Designing a nanobody against a DUF4254 protein

The target is a DUF4254 domain-containing protein from the Streptomycetaceae, possibly just one domain of it. The site is a helical surface that mixes charged side chains with leucines.

Target sequence: MGRVTDIDAPEARVARLLQELLGLRWPARLNSAERAGVDLVMLDSDIAGCVTSWLSHGGSLDAWRLGILDRKLSELERVLPELGEADQPRRWRLWHEMALLITDTGSRPAT

Starting nanobody: DVQLVESGGGLVQPGGSLRLSCAASESISGIRRMAWYRQGPGEQRELVAVIRADGSTEYADSVKGRFTISRDNAKNMVYLLMSNLRPEDTAVYYCNRSYLAPWGQGTQVTVSS

Predicted complex (target, then binder):
Amino acid sequence: MGRVTDIDAPEARVARLLQELLGLRWPARLNSAERAGVDLVMLDSDIAGCVTSWLSHGGSLDAWRLGILDRKLSELERVLPELGEADQPRRWRLWHEMALLITDTGSRPAT
Amino acid sequence: DVQLVESGGGLVQPGGSLRLSCAASESISGIRRMAWYRQGPGEQRELVAVIRADGSTEYADSVKGRFTISRDNAKNMVYLLMSNLRPEDTAVYYCNRSYLAPWGQGTQVTVSS
């Protein structure tokens, strides 16, 4: 219902991207992985917390969590070029897209 | 779609300074995050600096204290002031909203003695 017509709706896009990410298996090698000085388990869990909070509150985050997500977006952008194929780069690209959609929506005027 | 055009690159000696400019085709006042990236010869693109709508900034460790990002929402411009340039700063510099967004042509910065 409304999936195609909601392609510009940020909440629907983030929910779809999260559903795709949750279908991926977590590679056990990531449990101790660090890239560009960033702990990947912590990065994954911190973004997941912001994304799920945003979805459960109808597409909003408080200023504090939005600031955290902005910082995580920068961490993602340091990590992305260092990922090998065994690091499941698709997971991190999905997180990147969700984080960008959420932080962009937070900066747009309501209309 | 906002188009971003980088300029201000050139040849400079080590220790020199350069100011890069990023001109946006539309208002950037509603765009929360703008960034500079660079790609050196044979390297992957890397994040250099971030500026947010509230004026807060972040820098890669390799450029902290030497580079300053700024934005002028009235002119739809983002700048990168680069000081104390080193040969390893040689790269094509790109302005963008995010790492995975489509890239423009960039502007070449070459630091050579």

Numbering is sequential along each chain, with no antibody scheme. Every structure and outcome here is computed, plausible but unchecked by experiment. Each trial makes one or more swaps in the nanobody and is compared with the working design, the best so far.

1. Q: Binder Tyr99, in CDR3, rests against target Glu77, Leu80 and Pro81, and has a backbone hydrogen bond with Glu77. Does swapping tyrosine 99 to arginine gain or lose affinity? A: Predicted affinity falls sharply, and the variant has no reliable placement. A charged group probably suits the greasy Leu80 and Pro81 poorly.

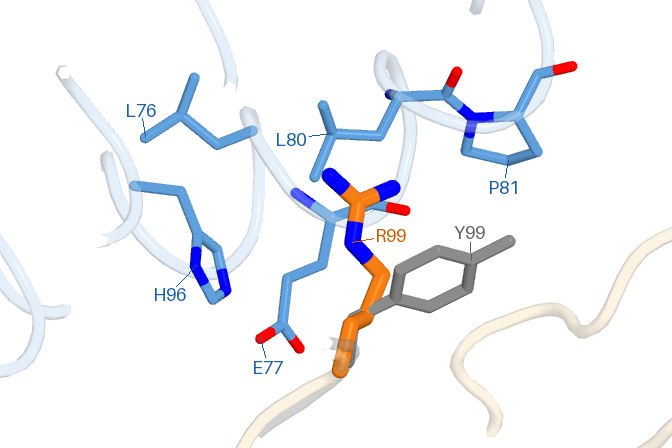
Tyrosine 99 to arginine, overlaid on the earlier pose near target Glu77, Leu80 and Pro81, with the old side chain gray, the new one orange and target residues blue. In every panel, a dashed line is a polar contact in that particular model; the discussion ignores those that don't recur across predictions.

2. Q: Does tyrosine 99 to valine, at that same patch, make the binder stick better? A: No, modelled binding is much worse, with no settled pose. Valine is hydrophobic, but may be too short to cover the patch.

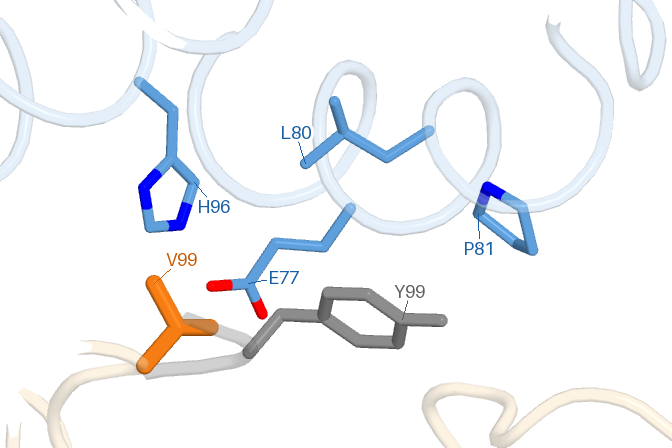
Tyrosine 99 to valine, overlaid on the earlier pose beside target Glu77, Leu80 and Pro81.

3. Q: Take arginine 52 to proline, arginine 97 to tyrosine, serine 98 to threonine and leucine 100 to proline. The arginines form salt bridges with target Asp70 and Asp104, respectively. Ser98 touches the target's Leu100, while the binder's own Leu100 meets target Leu80, Arg93 and His96. Better, worse or equivalent? A: A far worse binder is predicted, its position uncertain. Losing the salt bridges may hurt, but no swap can be singled out.

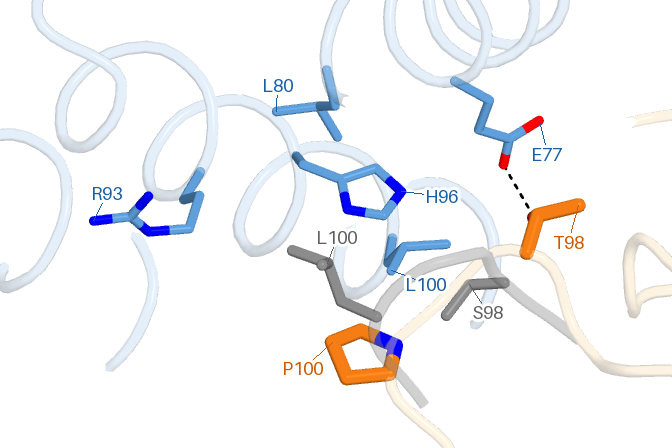
Leucine 100 to proline and serine 98 to threonine, with target Leu80, Arg93, His96 and Leu100.

4. Q: In CDR1, binder Arg32 pairs with target Asp70 and leans on Thr103 and Ser107. Is affinity gained or lost with arginine 32 to leucine? A: Much of it is lost in the prediction, which yields no dependable pose. Leucine offers Asp70 no countercharge, a likely cause.

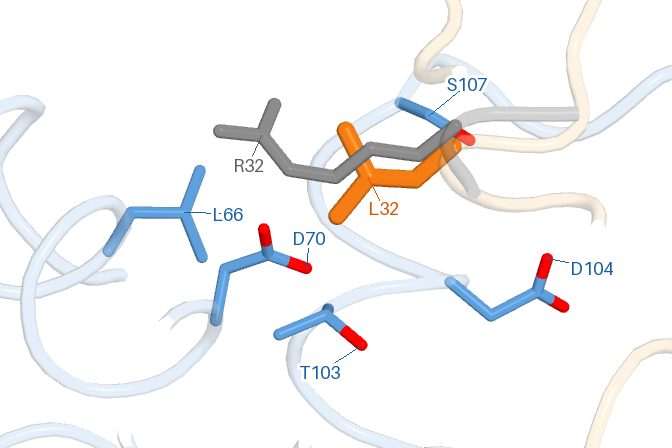
Arginine 32 to leucine, with target Asp70, Thr103 and Ser107.

5. Q: Binder Val50, in CDR2, only grazes target Ser74. Does valine 50 to proline help binding? A: Yes, predicted binding improves, and this becomes the working design. Proline also just brushes Ser74, but binder Arg52 gains a hydrogen bond to the target's Asp70 backbone, while binder Arg33 loses one to Ser74. The benefit may be indirect, with the rigid ring repositioning its neighbors.

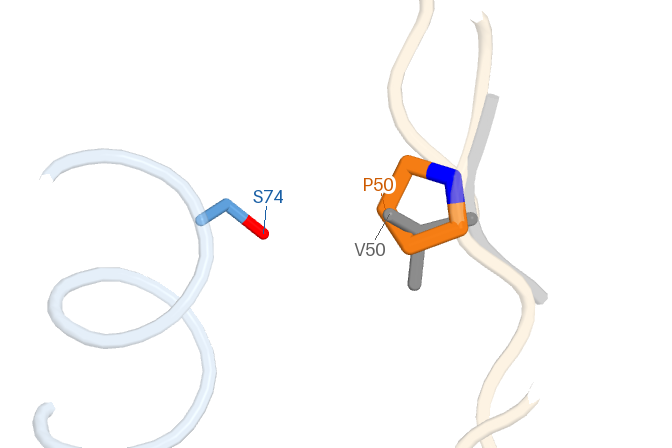
Valine 50 to proline, beside target Ser74.

6. Q: Consider glutamate 58 to aspartate, serine 98 to lysine, tyrosine 99 to leucine and leucine 100 to glycine. Glu58, in CDR2, hydrogen-bonds to target Ser74, and the CDR3 residues cover the surface around target Leu80 and Leu100. Better binder, worse or equivalent? A: Far better, as modelled, and all four swaps join Pro50 in the working design. Asp58 keeps the Ser74 bond and adds a salt bridge and a backbone hydrogen bond with target Arg78, which binder Leu47 now touches too. Lys98 and Leu99 retain their predecessors' contacts, Gly100 makes no lasting contact, and binder Arg32 leaves target Thr103. Engaging Arg78 plausibly helps, though the credit belongs to the set.

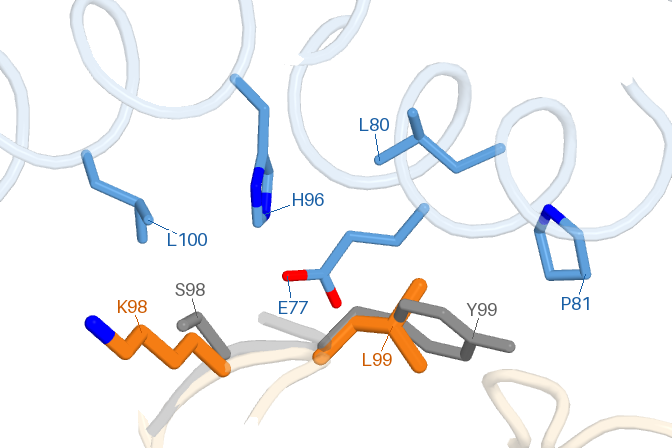
Tyrosine 99 to leucine and serine 98 to lysine, with target Glu77, Leu80, Pro81 and Leu100.

7. Q: Binder Tyr59, in CDR2, skims target Arg78. Does tyrosine 59 to phenylalanine gain or lose affinity? A: Neither: computed affinity is about the same, so Tyr59 stays. Phenylalanine makes the same faint contact, suggesting the hydroxyl matters little.

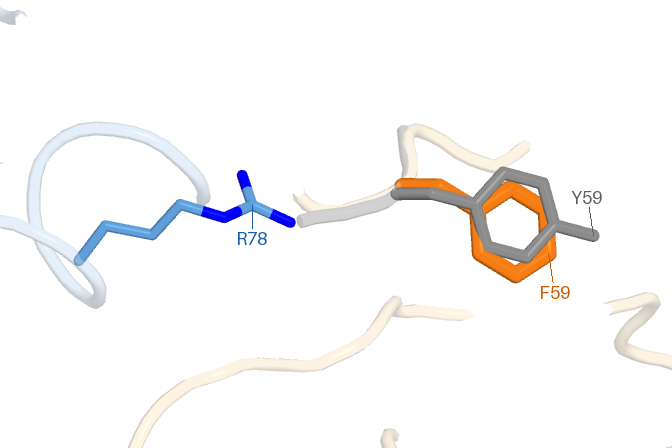
Tyrosine 59 to phenylalanine, beside target Arg78.

8. Q: Does the binder hold on better with aspartate 58 to threonine, tyrosine 59 to asparagine, lysine 98 to alanine and leucine 99 to alanine? The first pair meets target Arg78, and the second covers target Leu100, Leu80 and Pro81. A: No, it is expected to bind much worse, and its pose is unresolved. A salt bridge and considerable packing surface go together, so either could matter.

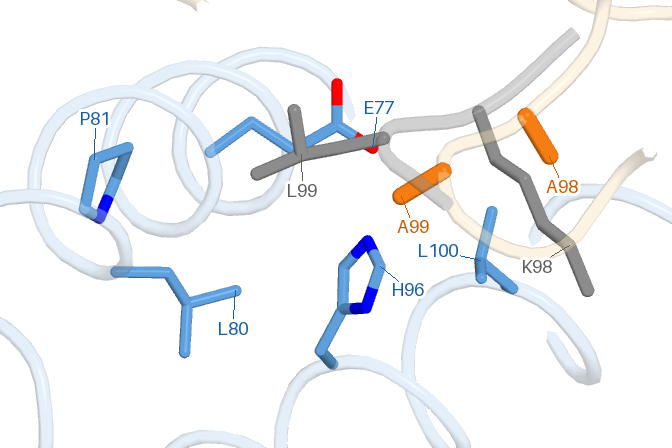
Leucine 99 and lysine 98 to alanine, overlaid on the earlier pose near target Leu80, Pro81 and Leu100.

9. Q: Binder Lys98 lies against target Leu100. Is lysine 98 to arginine better, worse or equivalent? A: Far worse in the prediction. Arginine keeps the charge and still touches Leu100, so the contacts don't explain the drop.

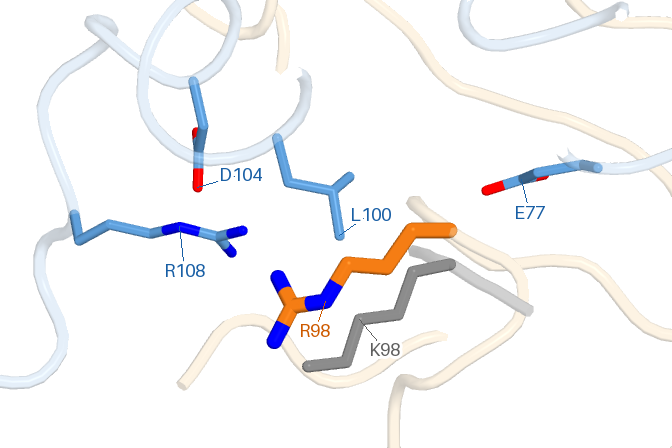
Lysine 98 to arginine, with target Glu77, Leu100, Asp104 and Arg108.

10. Q: Does tyrosine 59 to leucine, at the glancing contact with target Arg78, raise or lower affinity? A: It lowers predicted affinity steeply, leaving no trustworthy pose. So faint a contact hardly accounts for that. Since phenylalanine is tolerated, an aromatic ring may support the nanobody's own structure.

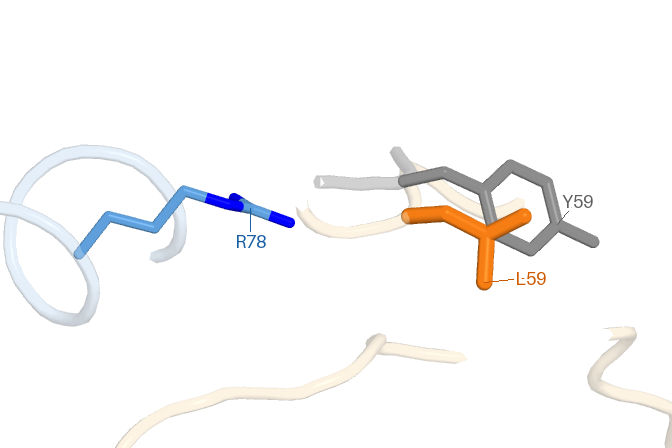
Tyrosine 59 to leucine, beside target Arg78.

11. Q: Binder Asp58 links target Ser74 and Arg78. Does aspartate 58 to tyrosine improve the grip? A: No, computed binding is much weaker, and the nanobody finds no clear position. A bulky neutral ring cannot make the salt bridge and may crowd the interface.

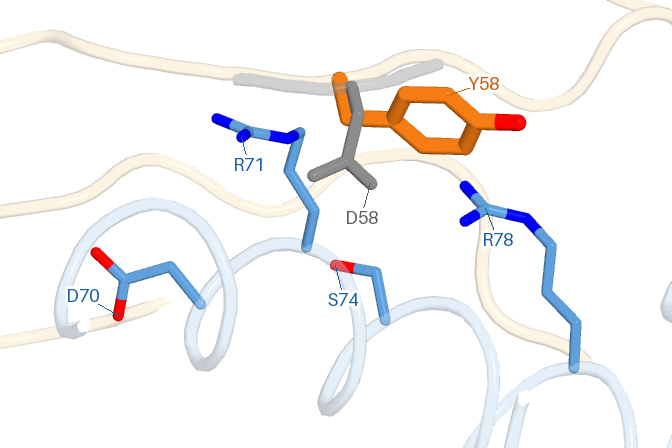
Aspartate 58 to tyrosine, overlaid on the earlier pose near target Ser74 and Arg78.

12. Q: Binder Arg32 now lies on target Leu66 while pairing with Asp70. How does arginine 32 to asparagine rate: better, worse or equivalent? A: It is a far worse binder by prediction. Asparagine hydrogen-bonds to the backbone of target Thr103 but gives up both earlier contacts. As with leucine, arginine's reach and charge seem to be missed.

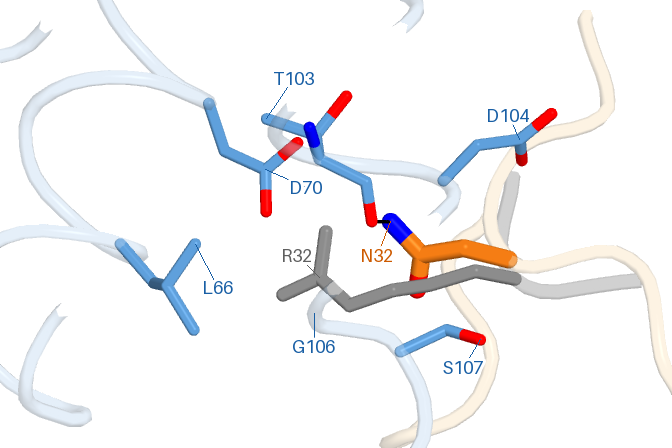
Arginine 32 to asparagine, with target Leu66, Asp70 and Thr103.

13. Q: Is affinity gained or lost with arginine 32 to alanine, tyrosine 59 to lysine, lysine 98 to leucine and leucine 99 to threonine? The old residues meet target Asp70, Arg78, Leu100 and Leu80, respectively. A: A large loss is predicted, with the pose in doubt. Removing Arg32 or the ring at 59 fits the single-swap losses, but their shares here are unknown.

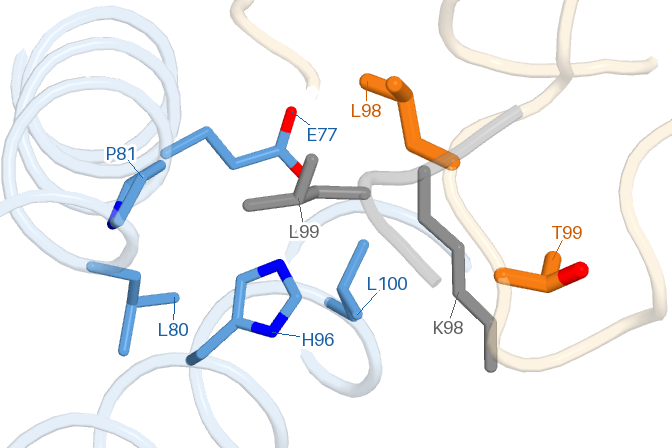
Leucine 99 to threonine and lysine 98 to leucine, overlaid on the earlier pose near target Leu80, Pro81 and Leu100.

14. Q: Does the binder stick better with arginine 33 to glutamate, proline 50 to asparagine, arginine 52 to lysine and aspartate 58 to serine? Arg33 touches target Leu73 and pairs with Glu77, Arg52 and Asp58 pair with target Asp70 and Arg78, and Pro50 sits by target Ser74. A: No, modelled binding is far poorer, with no convincing arrangement. Glutamate facing Glu77 could be repelled, although any of these swaps may contribute.

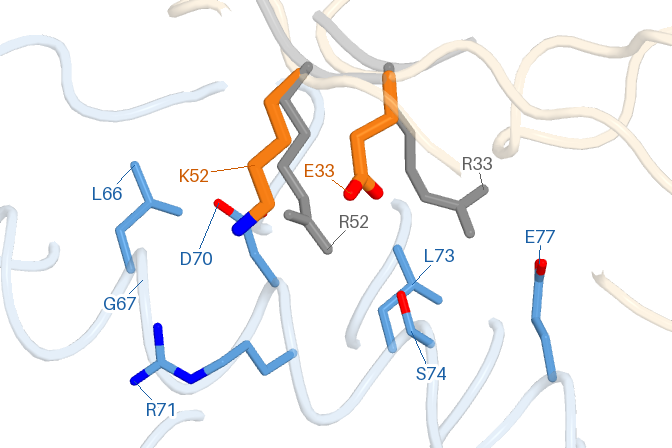
Arginine 52 to lysine and arginine 33 to glutamate, overlaid on the earlier pose near target Asp70, Leu73, Ser74 and Glu77.

15. Q: Take aspartate 58 to asparagine, where the binder holds target Ser74 and Arg78. Better, worse or equivalent? A: Much worse, as computed, and without a firm pose. Asparagine has nearly the same shape and can still hydrogen-bond, which points to the negative charge as the missing ingredient.

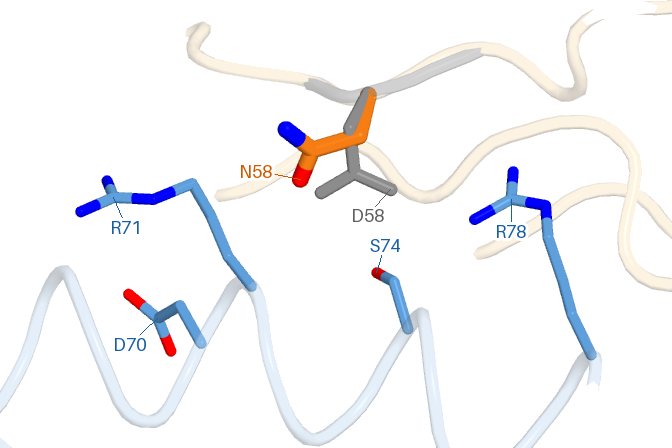
Aspartate 58 to asparagine, overlaid on the earlier pose near target Ser74 and Arg78.

16. Q: Binder Arg52, in CDR2, grips both the side chain and backbone of target Asp70 and hydrogen-bonds to Ser74. Does arginine 52 to glutamate gain or lose affinity? A: Predicted affinity drops heavily, and no reliable complex emerges. Reversing the charge probably turns attraction to Asp70 into repulsion.

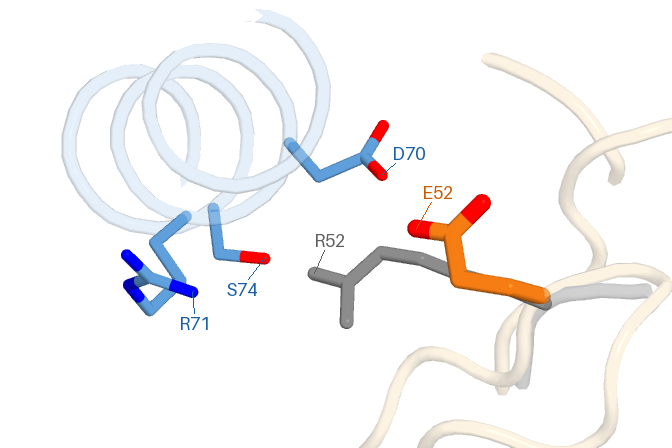
Arginine 52 to glutamate, overlaid on the earlier pose near target Asp70, Arg71 and Ser74.

17. Q: Binder Pro50 only brushes target Ser74. Does proline 50 to glutamine strengthen binding? A: No, expected binding is much worse, and the placement is unclear. That light contact explains little, but valine and proline are both compact and nonpolar, so a longer polar chain may disturb its neighbors.

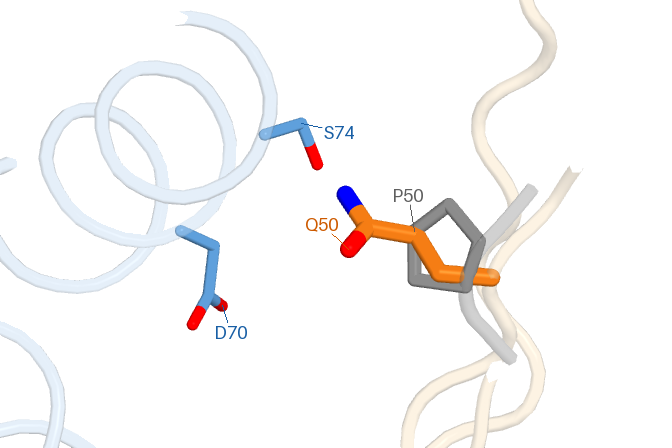
Proline 50 to glutamine, overlaid on the earlier pose near target Asp70 and Ser74.

18. Q: Consider aspartate 58 to glutamate, lysine 98 to asparagine, leucine 99 to tyrosine and glycine 100 to leucine. Asp58 holds target Ser74 and Arg78, Lys98 and Leu99 cover target Leu100, Leu80 and Pro81, and Gly100 has no steady partner. Better, worse or equivalent? A: The prediction is far worse, with no secure pose. Three swaps restore starting residues, largely undoing trial 6, but their effect cannot be separated from that of Asn98.

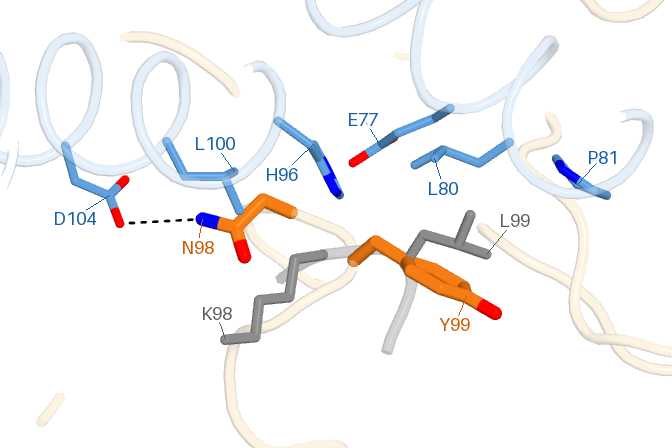
Leucine 99 to tyrosine and lysine 98 to asparagine, with target Glu77, Leu80, Pro81 and Leu100.

The best design overall comes from trial 6 and carries Pro50, Asp58, Lys98, Leu99 and Gly100. It is predicted to bind far better than the start, with a confidently modelled interface.

Final nanobody: DVQLVESGGGLVQPGGSLRLSCAASESISGIRRMAWYRQGPGEQRELVAPIRADGSTDYADSVKGRFTISRDNAKNMVYLLMSNLRPEDTAVYYCNRKLGAPWGQGTQVTVSS

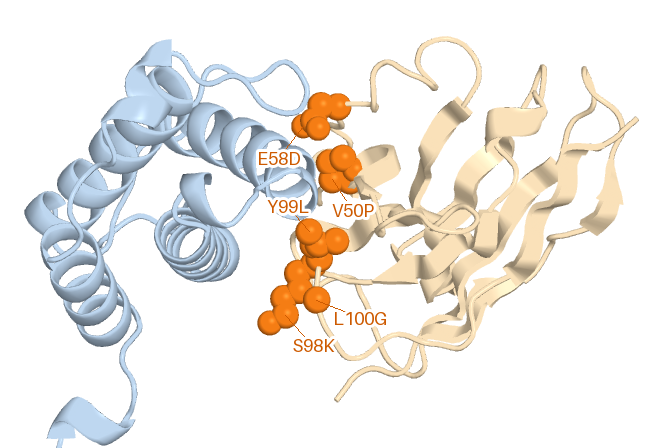
The final complex, with the target pale blue, the binder pale orange and side chains that differ from the start as orange spheres.

So what does this target want? The predictions favor matched charges along its helical face: binder Arg32 and Arg52 at target Asp70, binder Arg33 at target Glu77, and an acid at binder position 58, aspartate in the best design, for target Ser74 and Arg78. Arg33 is never swapped alone, so its case rests mainly on its contacts. The binder's framework residues Tyr37, Gln44 and Leu47, all untested, add contacts from target Ser74 to Pro81.

Over target Leu80 and Pro81, the predictions favor a sizeable, uncharged, hydrophobic side chain at binder position 99, with leucine arriving alongside Lys98 and Gly100. They also prefer proline at 50 and an aromatic ring at 59, though neither touches the target much. They argue against neutralizing or reversing the paired charges, a short or charged residue at 99, glutamine at 50, leucine at 59 and arginine at 98.